# Editing a minibinder against a STAS domain protein

The target is a STAS domain protein from a mine drainage metagenome.

Target sequence: MDYEIIVDQDSVGTLRCQGRLTLPASGGFATVSDQMKATGCRTWIVDLSGVDFIDSAGMWTLLMMRDVVMQMNGRLTLSGAAGQVAKALRLTRFDDLIGVEP

Starting binder: MSREEMYRIIYEYMEELEEIIEEAKKAKSEEEFKEILRKRIRPLLEKIRKEHGLSEEDVREMGKMIFKFGLWIYRALN

Computed backbone of the complex, before any changes:
């Protein structure tokens, strides 16, 4: 997937995704995690407005991103999902996973 | 190991995991889905443990990650 990280003046990190949300590009999961951690931001938005497709790999990647933020005692929300992406994510249910244990 | 590495390793088994989730989706309730999922992910976790030489602690953590993923997919469809 193609993505960029934007940090605003309030220390809010935005991970803006484009095209198809699948596995991270070059460097894989560790690269995305390291980049997010390096900003020092604890409030994150994943901007999906440029995303027109998500699959299991993309959903798995979103869970990883949430875990990274949770380890920093932060919060992560999804924004801008539409069409197939919004349907696949059931955005209100993404938040329901926070307290789930086996 | 790091959680990022756990995500990468589990992805190697995504096809098997999707098959497990598809079988569990035949459940008539969310509680039945959870029970089936817990039961079916155990052999997968043992396979991952053996193939990657993982500790019991790492396998337990991976189990939690897989369970959350399965539940998210179930709720996205229902």
């Amino acid at each position: 997937m193609d993505y960029e990280i934007i940090v605003d003046q309030d220390s809010v990190g935005t991970l803006r995704c484009q095209g198809r949300l699948t596995l991270p590009a070059s460097g894989g999961f560790a690269t995305v995690s390291d980049q997010m951690k390096a900003t020092g931001c604890r409030t994150w938005i994943v901007d999906l407005s440029g995303v027109d497709f998500i699959d299991s790999a993309g959903m798995w990647t979103l869970l990883m991103m949430r875990d990274v933020v949770m380890q920093m005692n932060g919060r992560l929300t999804l924004s801008g999902a539409a069409g197939q992406v919004a349907k696949a994510l059931r955005l209100t249910r993404f938040d329901d996973l926070i307290g789930v244990e086996p | 190991m790091s959680r990022e590495e756990m995500y990468r390793i589990i992805y190697e088994y995504m096809e098997e995991l999707e098959e497990i989730i598809e079988e569990a989706k035949k459940a008539k309730s969310e509680e039945e889905f959870k029970e089936i999922l817990r039961k079916r992910i155990r052999p997968l976790l043992e396979k991952i443990r053996k193939e990657h030489g993982l500790s019991e602690e790492d396998v337990r953590e991976m189990g939690k990650m897989i369970f959350k993923f399965g539940l998210w997919i179930y709720r996205a469809l229902n």

All structures and outcomes here are computed predictions, and none comes from measurement.

## The surface around target W60

The first step is Y11F, in the binder's first helix, and with it in place predicted binding falls. Y11 lies against target L23, A57 and W60, and phenylalanine keeps these neighbours and adds S26. However, the binder shifts, and its Y7 loses a hydrogen bond to the backbone of target L63. The cost may lie in that rearrangement, and the starting design remains the parent, the best design so far.

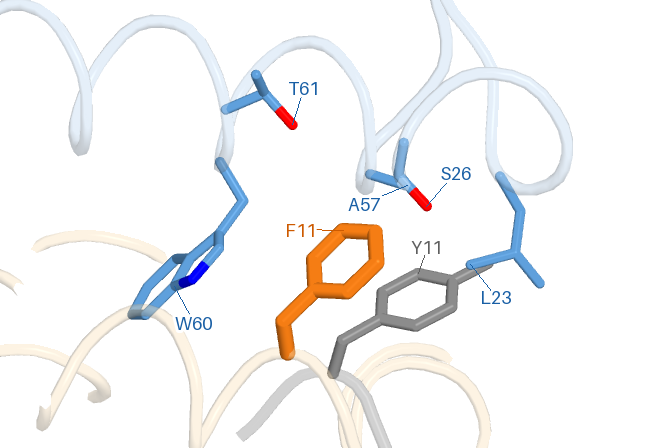
Y11F beside target L23, S26, A57, W60 and T61, with the old side chain gray, the new one orange and target residues blue. In every panel, a dashed line is a polar contact in that particular model; some don't hold up in repeat predictions, and the text doesn't count them.

Combining R8Y, I21L and K39E produces predicted binding about equivalent to the parent's. Binder R8 only grazes target F29, whereas tyrosine rests on F29, A30 and M64. Positions 21 and 39 make no steady contact before or after. Binder Y7 loses its own contact with F29, so gains and losses may cancel. None of these edits is kept.

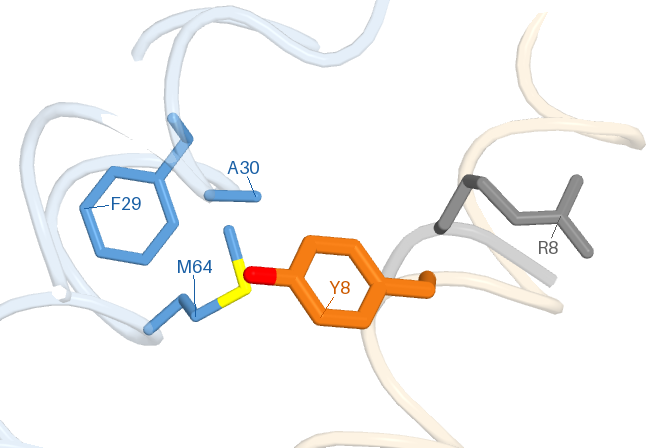
R8Y with target F29, A30 and M64.

Computed affinity following F69Y, in the third helix, turns out lower. Binder F69 sits among target S56, M59, W60 and L63, and tyrosine keeps only W60 and L63. A hydroxyl is probably hard to accommodate in this largely nonpolar site, and the phenylalanine stays.

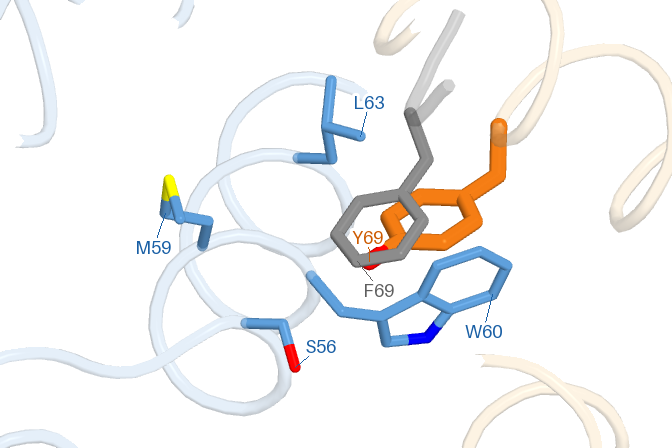
F69Y with target S56, M59, W60 and L63.

The variant carrying E4L, Y7K and M14F is predicted to perform better than the parent. Binder E4 had a hydrogen bond to target S33 and a salt bridge to K37; in a shifted pose, leucine instead lies against F29, M64, D67, V68 and Q71. Binder K7 gives up the tyrosine's contact with target F29 and its hydrogen bond to the L63 backbone, but still runs along W60, L63 and M64 and now forms a salt bridge with D67. Binder F14 adds target A57 to the methionine's S56 and W60.

Wider nonpolar coverage and a well-placed charge are plausible reasons, though this step cannot divide the credit. All three edits pass into the new parent.

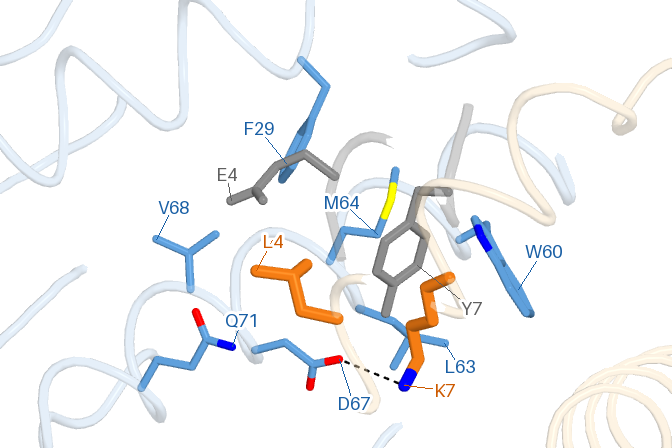
Y7K and E4L with target F29, W60, L63, M64, D67, V68 and Q71.

With K7E in place, modelled binding falls. Glutamate still touches target W60 and M64, but it loses L63 and puts a negative charge beside D67, where lysine made a salt bridge. Repulsion is the likely explanation, and a new salt bridge from binder R3 to D67 apparently does not compensate. K7 is retained.

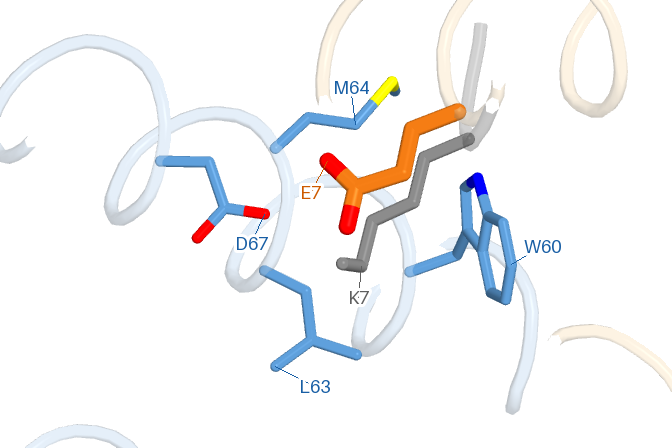
K7E with target W60, L63, M64 and D67.

## Around target L23 and S56

E15I in the binder's first helix produces predicted binding much like the parent's. Glutamate only brushes target L23, while isoleucine settles against it. Elsewhere, binder R8 and A76 lose contact with target F29 and L91 respectively, which may offset a modest gain. The edit is set aside.

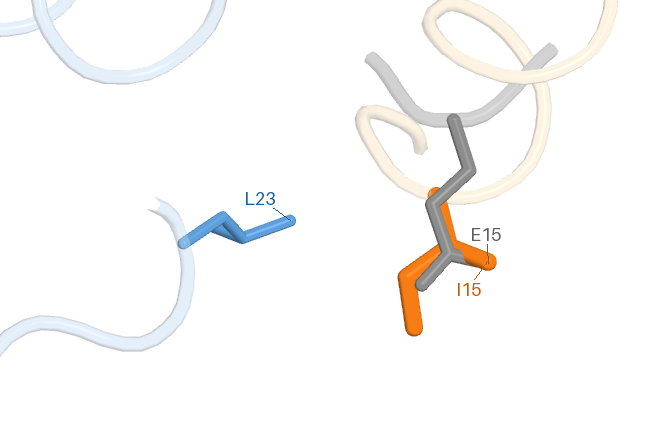
E15I with target L23.

Predicted affinity following I21M turns out higher. Isoleucine makes no steady contact here, and methionine merely skims target S56. A hydrogen bond also appears between binder Y11 and target T61. The flexible, unbranched side chain may let the helix seat differently, but the contacts do not really explain the gain. M21 joins the parent.

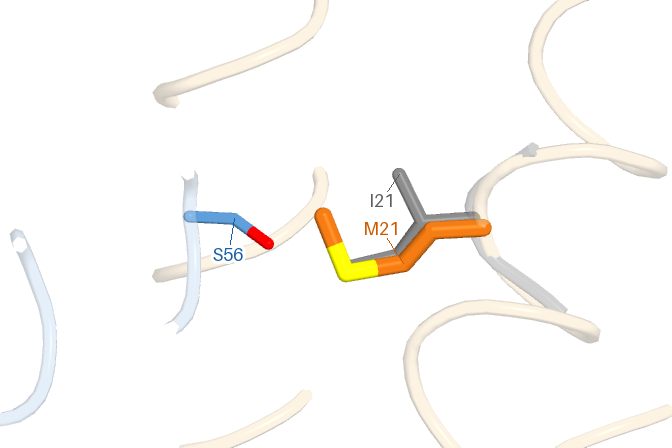
I21M with target S56.

Tried again on this parent, Y11F performs on par with it in the prediction. The ring keeps target L23, W60 and M64, trades P24 for A57, and loses the hydrogen bond to T61, which therefore seems to be worth little. The same edit was unfavorable in the starting design, so its effect depends on the surrounding sequence. Y11 stays.

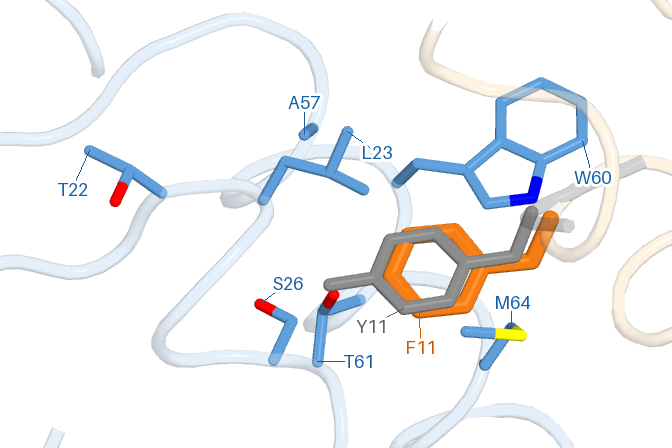
Y11F with target residues including L23, A57, W60, T61 and M64.

With I73R in the third helix, computed binding falls. Isoleucine makes only glancing contact with target M59 and T92, whereas arginine forms a hydrogen bond to S56. That bond may not repay the cost of bringing a charge close to a nonpolar surface, and the edit is dropped.

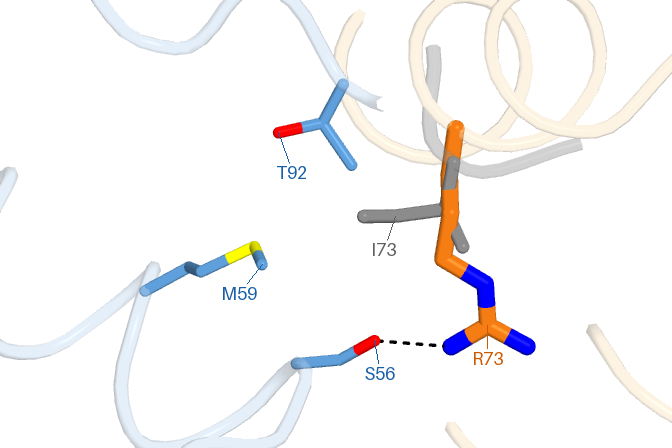
I73R with target S56, M59 and T92.

Y11I, compared with the parent, produces looser predicted binding. Isoleucine still meets target L23, P24, W60 and M64, but the bond to T61 goes, and binder K7 no longer lies against target D67. Since phenylalanine gave up the T61 bond without penalty on this parent, a likelier cause is the β-branched shape, which sits less easily in a helix. The parent is unchanged.

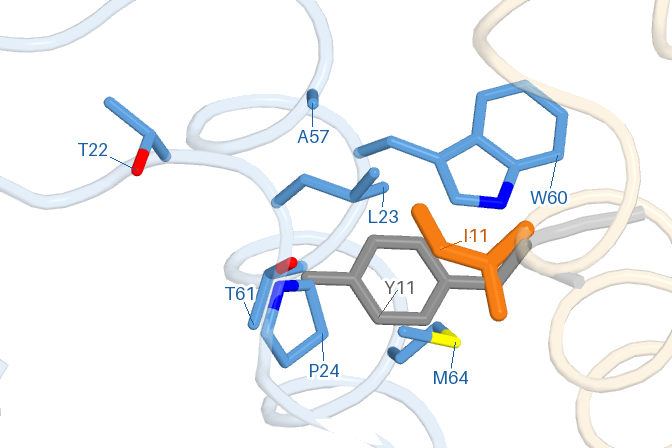
Y11I with target residues including L23, P24, W60, T61 and M64.

## Side chains facing the target's helices

Modelled affinity following I10G, E18D and A76M together turns out far lower. Glycine all but abandons target W60, which binder I10 covered. The shorter aspartate loses the hydrogen bond to target S56, although it also escapes the like charge of D55. Methionine extends the alanine's contact with target T92 to M59, A88 and L91. Uncovering W60 with a residue that destabilizes helices is a reasonable suspect, but no single edit can be blamed, and all are discarded.

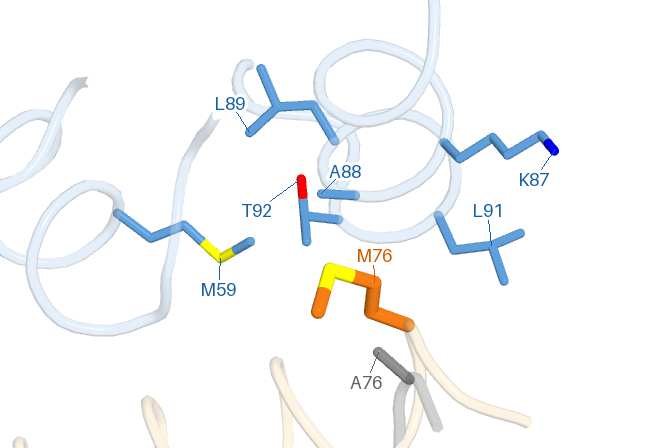
A76M with target residues including M59, A88, L91 and T92.

The F14I variant is predicted to perform far worse than the parent. Binder F14 spans target L23, S56, A57 and W60, while isoleucine reaches only A57 and W60. In the third helix, binder W72 loses its hydrogen bond to the backbone of target T92, and A76 loses contact with the same residue. The broad ring probably helps seat the whole binder, and it stays.

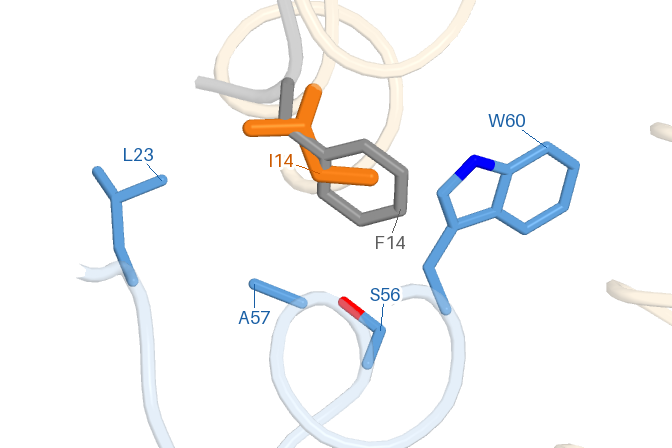
F14I with target L23, S56, A57 and W60.

With L4K in place, predicted binding falls steeply. Lysine stays beside target D67 and Q71 and forms a hydrogen bond to the latter, but gives up the leucine's contacts with F29, M64 and V68. Binder K7 and R8 also come away from target M64 and F29. This patch appears to need nonpolar cover, so L4 is retained.

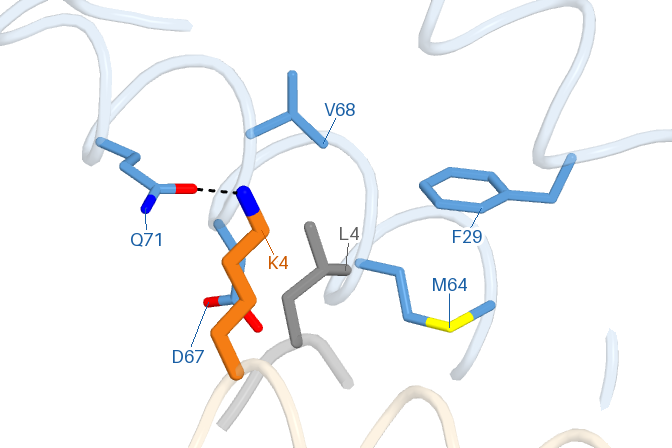
L4K with target F29, M64, D67, V68 and Q71.

F14N produces far looser computed binding than the parent. The complex cannot be modelled with confidence, so there are no new contacts to interpret. A small polar amide is presumably a poor substitute for the ring against target L23, A57 and W60. Taken with F14I, this step suggests that size and shape matter here, and F14 remains.

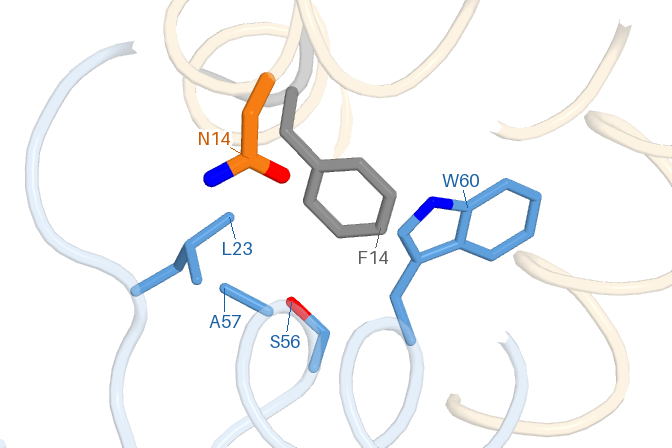
F14N with target L23, S56, A57 and W60.

## The flank from target L23 to A30

Predicted affinity following Y11A turns out essentially unchanged. Alanine touches only target L23, giving up P24, W60, M64 and the hydrogen bond to T61. The contacts do not explain why so large a loss is tolerated. Alanine's preference for helices may compensate, which would fit the poorer result with isoleucine. The parent keeps Y11.

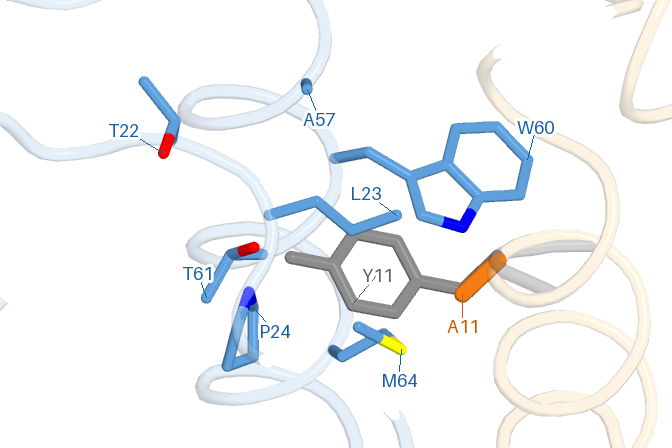
Y11A with target residues including L23, P24, W60, T61 and M64.

Against the target, the R8M variant is expected to perform better than the parent. Arginine rests on target F29, and methionine covers both F29 and A30. Binder Y11 now reaches F29 too, and binder S2 gains a hydrogen bond to target Q71. An uncharged, flexible side chain probably suits this nonpolar spot, and M8 is carried forward. The earlier tyrosine also reached A30 without a gain, but it came with other edits on a different parent.

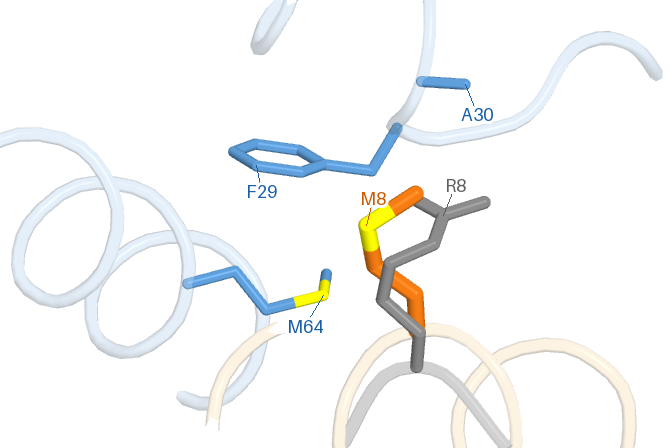
R8M with target F29, A30 and M64.

With E15L in place, modelled binding stays about level. Leucine lies against target L23, which glutamate scarcely reaches. As with isoleucine, the added contact seems too peripheral to matter, and the edit is not kept.

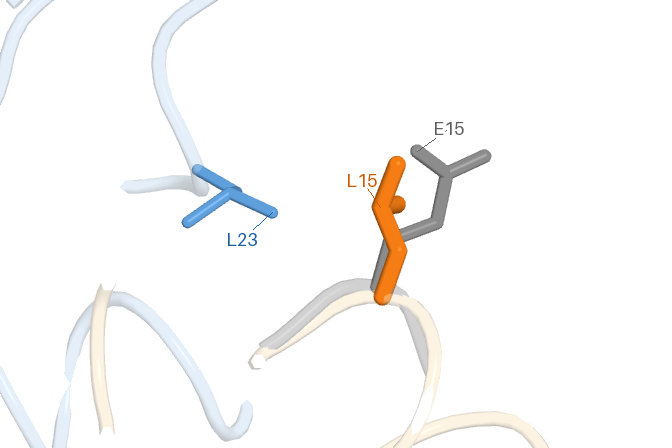
E15L with target L23.

## The interface as a whole

The best design carries E4L, Y7K, R8M, M14F and I21M. It is predicted to bind far better than the starting design, and its interface is modelled with confidence.

Final binder: MSRLEMKMIIYEYFEELEEIMEEAKKAKSEEEFKEILRKRIRPLLEKIRKEHGLSEEDVREMGKMIFKFGLWIYRALN

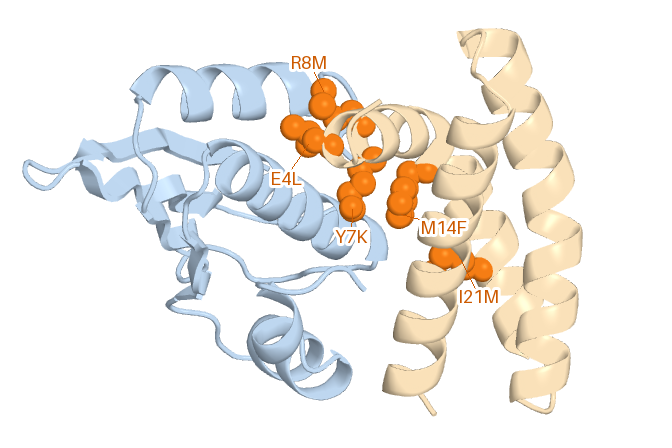
The final complex, with the target pale blue, the binder pale orange and the side chains that differ from the start as orange spheres.

The predictions favor a binder that covers the target's nonpolar surface around W60, M64 and F29. On the binder's first helix, that means leucine at 4, methionine at 8 and a broad aromatic ring at 14, with lysine at 7 to pair with target D67. Binder I10 is probably worth keeping against target W60, though it is never tested alone. Methionine is favored at 21 for reasons that remain unclear.

On the third helix, the predictions prefer phenylalanine to tyrosine at 69 and isoleucine to arginine at 73. Binder W72 lies against target M59, T92, F94 and L97, but no step tests its contribution.

The edits to avoid are those that put lysine at 4, a negative charge at 7, or a smaller or polar side chain at 14. Position 11 accepts phenylalanine or alanine in a later parent, though not isoleucine, and nonpolar residues at 15 bring no clear predicted gain. Across these steps, the predictions favor well-fitted nonpolar contact at the central patch over an extra hydrogen bond or more contact at the edge.